Substitutions in a minibinder against a PAS domain protein

Our target is a PAS domain S-box-containing protein from Cyclobacteriaceae, possibly just one domain of it: MSYKTLVLTDLQQTIFWVNAGFQRMTGYAADYAIGKKPTFLQGVSTSEKVKCRIRNKLNTGNRVSEIITNYKKNGLAYDCLITIIPLFDSHQVITHYLALEREAA

We start from this 90-residue minibinder: MKVRKISDDKIEIEFYPPDSEDYDVTFFAYLRSSSKIAALWIILLQYFADNGEFSDKAFEELLKVSKKFGIDDDITRNAYEKLKEIFKEE

The two are predicted to dock like this:
């Protein structure tokens, strides 16, 4: 099991749920994150090209894996290995995204 | 596991892990037009996060809960099998 952090979002990336690993990795509590988009994790070194690649891949209905620079609550930058998997309803319509995340070594 | 509807767009979910002497993990989920499915994903994800595996007993309880929200059993089973697949591979 390579991931430490799980994040469930809607299609607009609004956070619906996180596991306990989210706070350990980011420093932010679940109740702070739920209802927000993950932009609070981004900062000056977060690559717009990486964000664009993620968005484009998800728009095609496919899973994506990237390394993206994010920032902990204490301000420290970290590289996040993120795999995002679309979740479908019974009508083959994507309704949510599940992100599996860890800090890159 | 207990699920209580707080309002039209919010539910409270409590877990009692089978082997835990400590009571509960409590969180809230938003319920919107697609939120019955969101509640299903959250319940499954929280159960898997707490226990590291799925059990037949927990799945049968999930079926009872999802039916109260008007979710067909085959939708619940498909979601359950999808998460098992994801966490087996990852």
């Amino acid at each position: 099991m390579s991931y430490k952090t799980l994040v469930l979002t809607d299609l607009q990336q609004t956070i619906f749920w996180v596991n306990a690993g989210f706070q350990r990795m980011t420093g932010y509590a679940a109740d702070y994150a739920i209802g927000k988009k993950p932009t609070f994790l981004q900062g000056v070194s977060t690559s717009e090209k990486v964000k664009c690649r993620i968005r484009n891949k998800l728009n095609t209905g496919n899973r994506v894996s990237e390394i993206i620079t994010n920032y902990k609550k204490n301000g420290l930058a970290y590289d996040c290995l993120i795999t995002i998997i679309p979740l479908f309803d019974s009508h083959q319509v994507i309704t949510h995204y599940l992100a599996l995340e860890r800090e890159a070594a | 596991m207990k699920v209580r509807k707080i309002s039209d767009d919010k539910i409270e979910i409590e877990f009692y892990p089978p082997d835990s002497e400590d009571y509960d993990v409590t969180f809230f989920a938003y319920l919107r037009s697609s939120s019955k499915i969101a509640a299903l994903w959250i319940i499954l994800l929280q159960y898997f996060a707490d226990n590291g595996e799925f059990s037949d007993k927990a799945f049968e309880e999930l079926l009872k809960v999802s039916k109260k929200f008007g979710i067909d059993d085959d939708i619940t089973r498909n979601a359950y099998e999808k998460l098992k697949e994801i966490f087996k591979e990852e």

The site lies mostly on the target's strands. Binder helix 2 lays A38, W41, I42, L45 and A49 across target L8, F16, W17, L87, H96 and L98, and its Q46 hydrogen-bonds to target W17. Near the binder's C-terminus, I86, F87 and E90 cover target Y3, L6, I85, L98 and L100. Polar target loop residues, including R63, D89 and S90, border this largely hydrophobic surface.

Nobody has measured binding here; every structure and outcome comes from a prediction model. In each round, a script makes substitutions in the current lead, the best design so far.

1. We begin with I37→N/L45→E, and predicted affinity falls sharply. The model can no longer place the binder with confidence. Binder I37 only grazes target T95 and H96, whereas L45 in helix 2 rests on target L8, W17 and L98. Burying a carboxylate among those side chains is the likelier problem, although the substitutions are not tested separately.

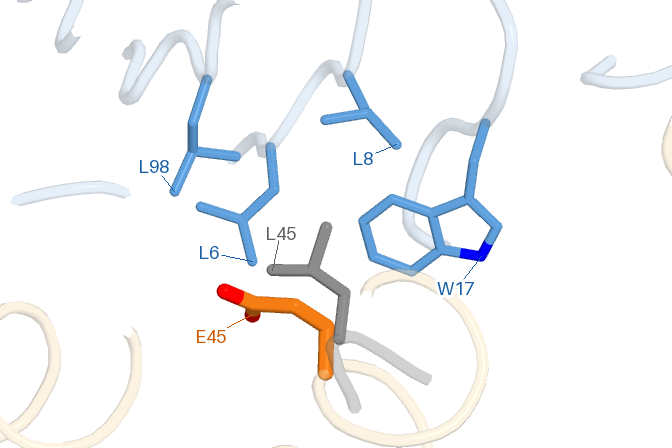
L45→E laid onto the earlier pose, with the old side chain gray, the new one orange, and target L6, L8, W17 and L98 blue. Here and below, any dashes link polar atoms that lie close in one sampled model; the text follows the consensus of the predictions, so the two can differ.

2. With S34→A/I86→R/E89→G, predicted affinity falls a long way, and no reliable pose emerges. Binder S34 and E89 hardly reach the target, but I86 in helix 4 sits against target I85 and L98. A long, charged arginine is probably a poor match for that aliphatic patch.

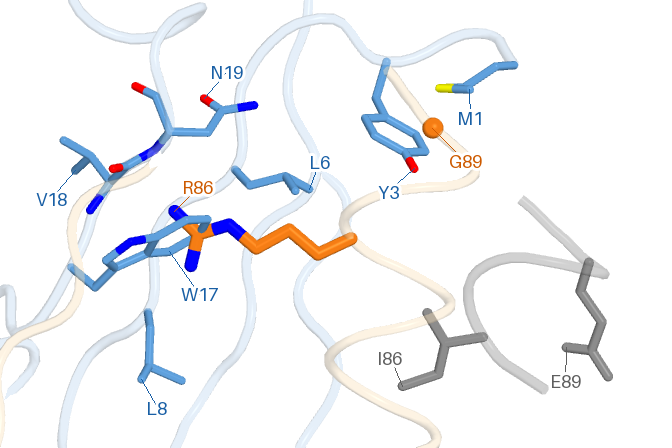
I86→R/E89→G laid onto the earlier pose, with target residues including Y3, L6, L8 and W17.

3. Next comes F28→A/A49→F/F87→T, which brings a large fall in predicted affinity and leaves the placement uncertain. Binder A49 lies against target W17, where phenylalanine may not fit. Threonine at 87 removes a ring that covers target Y3 and L6, while binder F28, with no lasting target contact, may support the fold. Any of these could contribute.

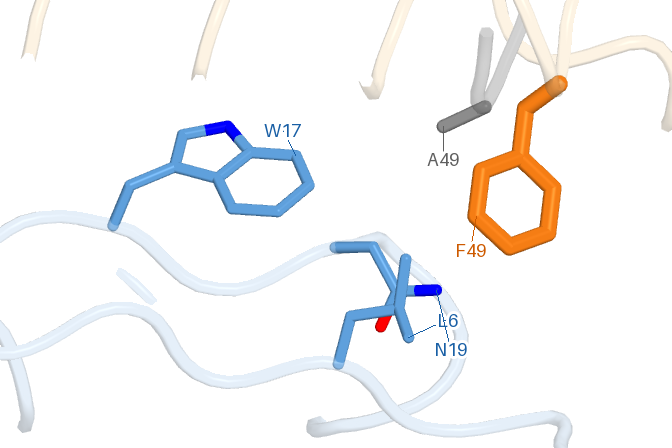
A49→F with target L6, W17 and N19.

4. For S34→V/E90→V, predicted affinity rises sharply, and this becomes the current lead. Both positions are in binder loops. Where S34 skims target H96, valine rests on target F16. V90 gives up a salt bridge to target R63 but stays against Y3 and L100. Elsewhere, binder W41 gains a hydrogen bond to target T95, and binder N78 and K82 reach target S90 and F88, respectively. Nonpolar side chains plausibly suit these nonpolar neighbours better, but we cannot divide the credit.

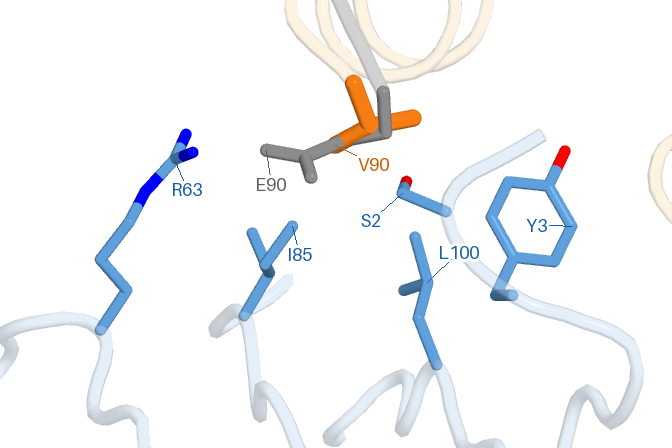
E90→V with target Y3, R63, I85 and L100.

5. This round makes I37→L/K68→L/I75→E. Predicted affinity falls, so we keep the current lead. In helix 2, residue 37 moves from target T95 to D89, and binder W41 loses its hydrogen bond to T95. Binder positions 68 and 75 make no consistent target contact before or after, which points tentatively to leucine's different branching at 37.

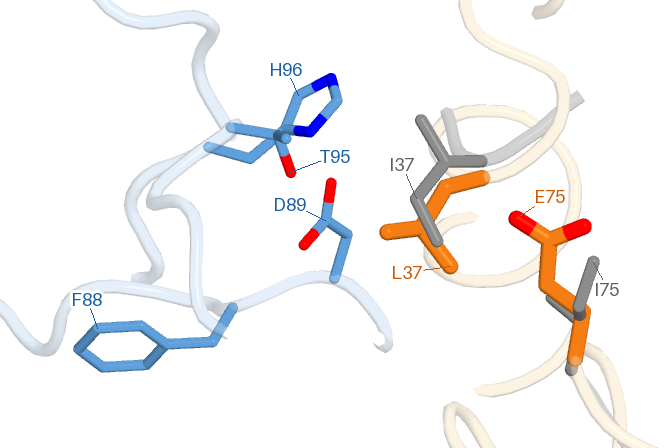
I37→L/I75→E with target F88, D89, T95 and H96.

6. E21→G/W41→Y/I42→M lowers predicted affinity. Tyrosine at 41 still covers target L8, L87 and H96 but lacks the hydrogen bond to T95. Methionine at 42 keeps target F16 and lets go of W17, and binder N78 leaves target S90. These losses may add up, and glycine could loosen the binder loop at 21, which has no steady hold on the target.

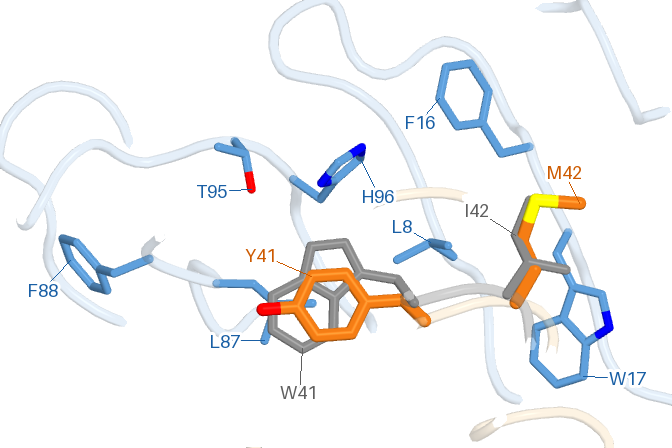
W41→Y/I42→M with target L8, F16, W17, L87, T95 and H96.

7. Now take V34→I/S35→A/V90→L: predicted affinity falls steeply. Binder L90 still meets target Y3 and L100, but residue 34 loses target F16 and residue 35 its faint contact with target H96. The pose shifts, and binder I37 and W41 lose their contacts with target T95. Slightly larger side chains may seat these loops less well, though losing the serine could also matter.

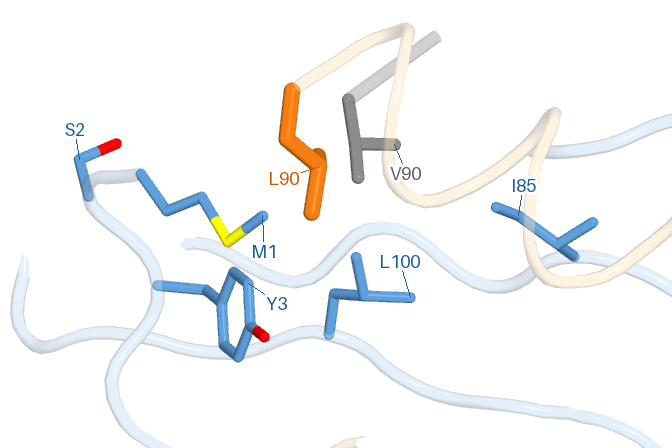
V90→L with target Y3, I85 and L100.

8. The pair I42→M/I75→E leaves predicted affinity about level, and the current lead stays. Binder M42 again loses target W17. This time E75, in helix 4, hydrogen-bonds to the side chain and backbone of target S90, although it also approaches the negative charge of target D89. Gains and costs may cancel, or each may simply be small.

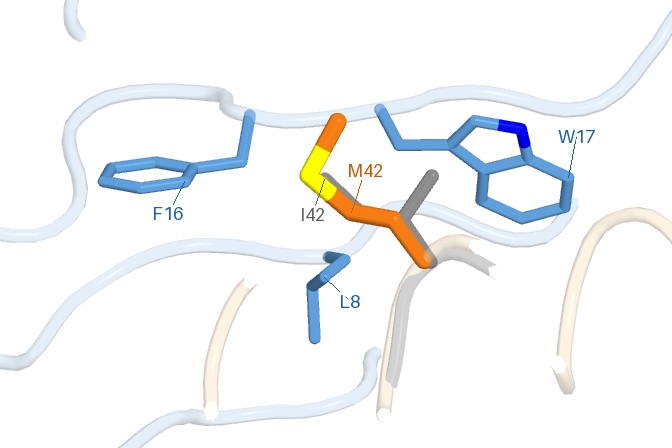
I42→M with target L8, F16 and W17.

9. After F27→E/L31→R/L45→E, predicted affinity falls far below that of the current lead, with no dependable pose. Binder F27 and L31 only brush the target beforehand. As in round 1, glutamate replaces the leucine lying on target L8, W17 and L98, which strengthens the suspicion that position 45 tolerates this charge poorly.

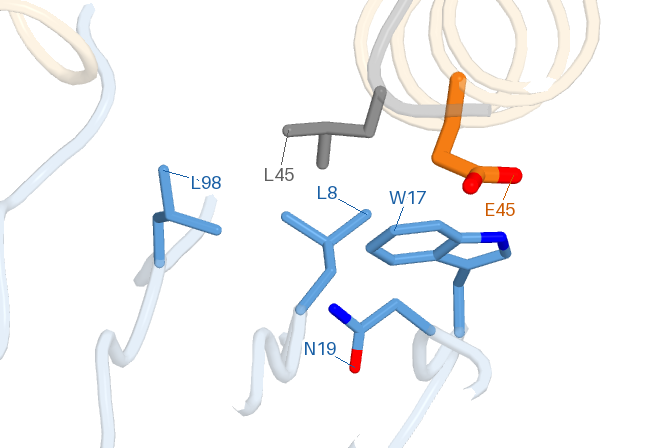
L45→E laid onto the earlier pose, with target L8, W17, N19 and L98.

10. We turn to L31→F/I42→L, and see a large fall in predicted affinity. Binder F31 finds no stable partner on the target. Leucine at 42 keeps target W17 but trades F16 for L8, while binder W41 loses both target L8 and its hydrogen bond to T95. Perhaps the leucine displaces its neighbour, since even isomers fill space differently, but F31 may share the responsibility.

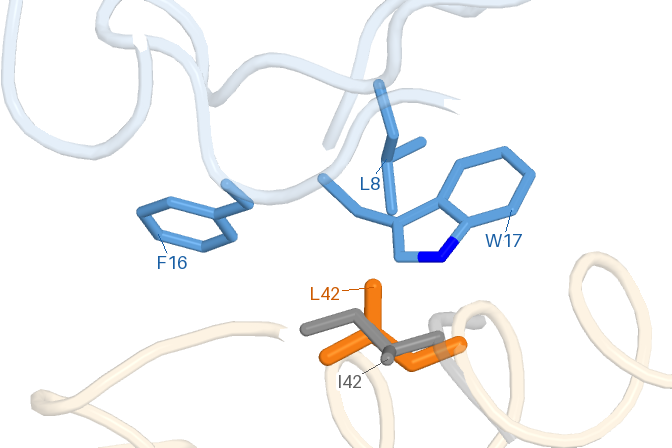
I42→L with target L8, F16 and W17.

11. With F27→H/I37→F, predicted affinity falls. Binder H27 in helix 1 picks up target A30, and F37 reaches target D89 and S90 instead of T95. Meanwhile, the contacts that binder W41, N78 and K82 gain in round 4 disappear. The ring at 37 may be crowding this target loop at its neighbours' expense.

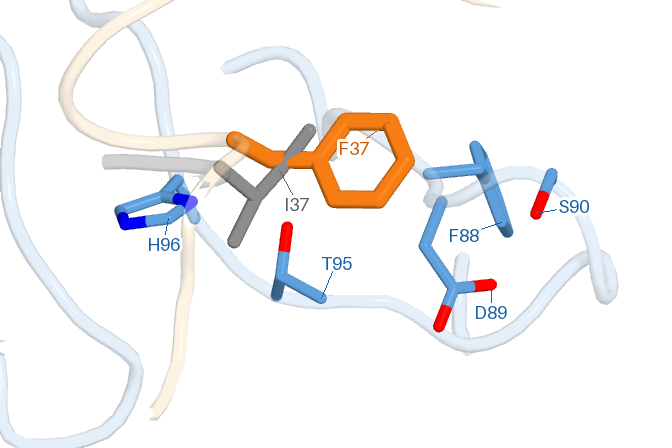
I37→F with target F88, D89, S90, T95 and H96.

12. The substitutions I6→L/Y30→K/W41→L send predicted affinity sharply down. Binder positions 6 and 30 have little or no contact with the target. Leucine at 41 retains target L87 and H96, but misses L8 and has no side-chain donor for T95. Losing the large aromatic ring is the most direct explanation, though it is not isolated here.

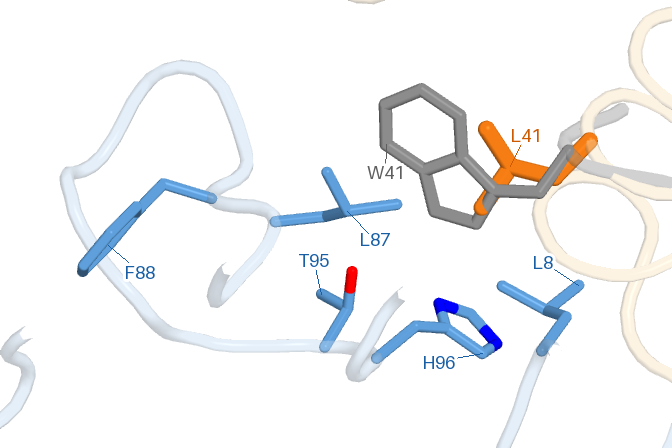
W41→L with target L8, L87, F88, T95 and H96.

13. Next is W41→Y/I75→E/K82→Q. Predicted affinity rises, and all three join the valines in the current lead. Binder Y41 preserves the packing on target L8, L87 and H96, and hydrogen-bonds to the backbone of target F88 in place of T95. In helix 4, lysine's packing on F88 gives way to Q82, which bonds to that backbone and lies against target L87. Binder N78 also bonds to the F88 backbone, and E75 to target S90. Y41 and E75 have each appeared without a gain, so the benefit may come from Q82 or from the combination.

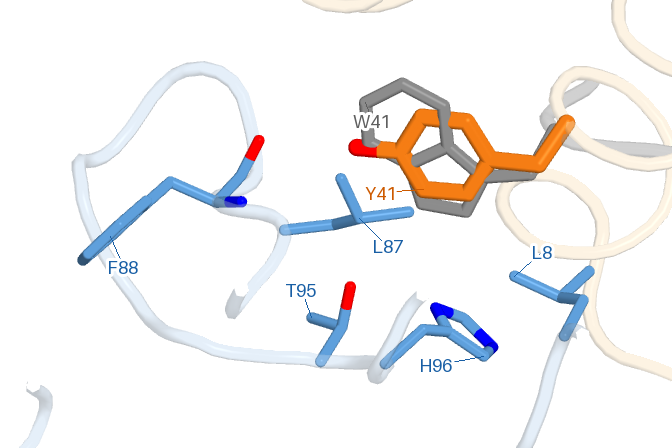
W41→Y with target L8, L87, F88, T95 and H96.

14. For F28→M/I37→L/A49→G, predicted affinity falls. Binder L37 adds target D89 and T95 to its contact with H96. Glycine at 49 exchanges packing on target W17 for a backbone hydrogen bond to target Y3, and binder D50 bonds to target N19. The contacts alone do not explain the fall. Glycine may destabilize helix 2, or M28 may disturb the binder's own packing.

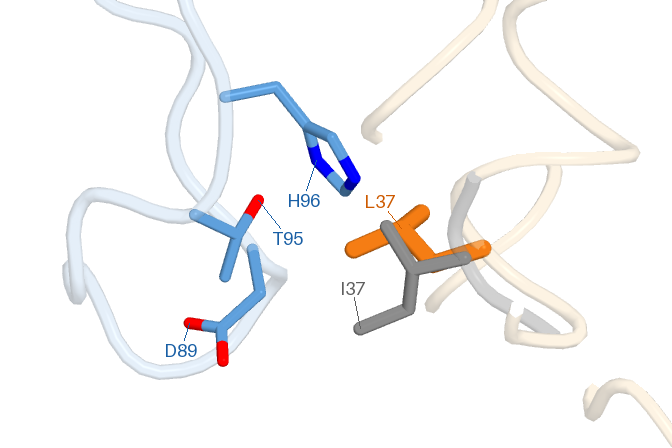
I37→L with target D89, T95 and H96.

15. Q46→W/E75→S/I86→W produces a steep fall in predicted affinity. Binder W46 loses glutamine's hydrogen bond to target W17 and scarcely meets it, and the short S75 loses the hydrogen bonds to target S90. W86 keeps target I85 and adds R63, but the pose shifts. Added bulk and lost polar contacts could both be responsible.

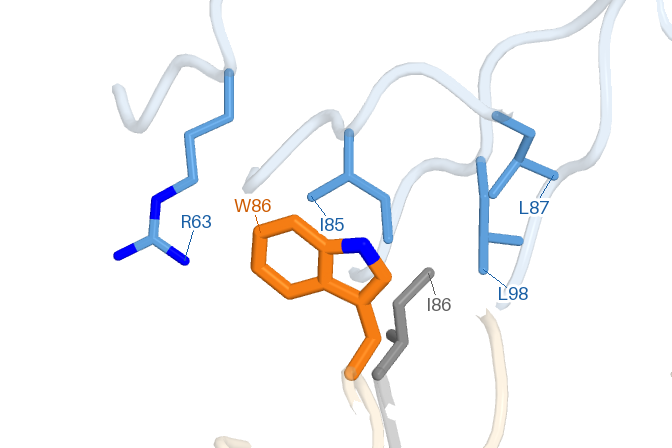
I86→W with target R63, I85, L87 and L98.

16. With Y41→R/N78→D/L83→W, predicted affinity falls heavily. Binder R41 keeps the bond to target F88 and adds bonds to T95 and H96, yet abandons L8. D78 lacks asparagine's donor group and loses the target F88 backbone. W83 presses more fully on target L87 and L98, while binder E75 loses its bond to the target S90 backbone. The new contacts apparently do not repay the disruption, or the cost of placing charge beside hydrophobic residues.

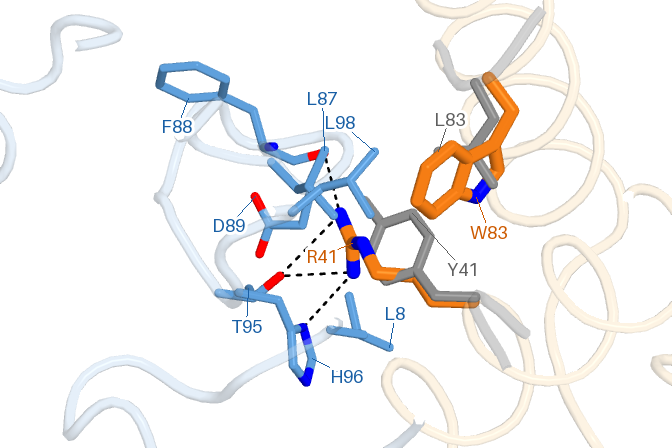
Y41→R/L83→W with target L8, L87, F88, T95, H96 and L98.

The best design overall comes from round 13 and carries S34→V/W41→Y/I75→E/K82→Q/E90→V. Its predicted affinity is far above that of the start, and its interface is modelled with confidence.

Here is its sequence: MKVRKISDDKIEIEFYPPDSEDYDVTFFAYLRSVSKIAALYIILLQYFADNGEFSDKAFEELLKVSKKFGIDDDETRNAYEQLKEIFKEV

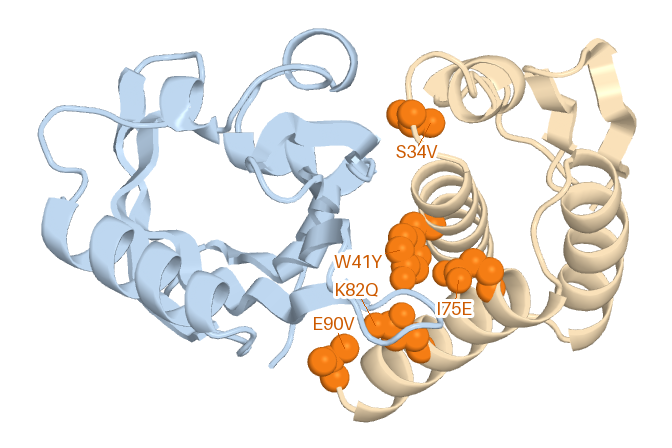
The whole final complex, with the target pale blue, the binder pale orange and side chains that differ from the start as orange spheres.

So what does this target want from a binder? The predictions favor a closely fitted hydrophobic face on helix 2: an aromatic ring that can donate a hydrogen bond at 41, over target L8, L87 and H96, and I42, L45 and a small A49 against target W17, with Q46 hydrogen-bonding to it. Around this, they favor isoleucine at 37, valine at 34 on target F16, and I86, F87 and V90 over the target patch of Y3, L6, I85, L98 and L100.

At the rim, the predictions favor polar side chains on helix 4, with N78 and Q82 bonding to the target F88 backbone and E75 to target S90. They disfavor designs with charge at binder positions 41, 45 or 86, leucine at 37, 41 or 42, or extra bulk at 34, 37, 46, 49, 86 or 90. Because the substitutions come in groups, each of these preferences is an inference. Together, they suggest keeping the centre nonpolar and closely matched in shape, and placing hydrogen bonds around its edge.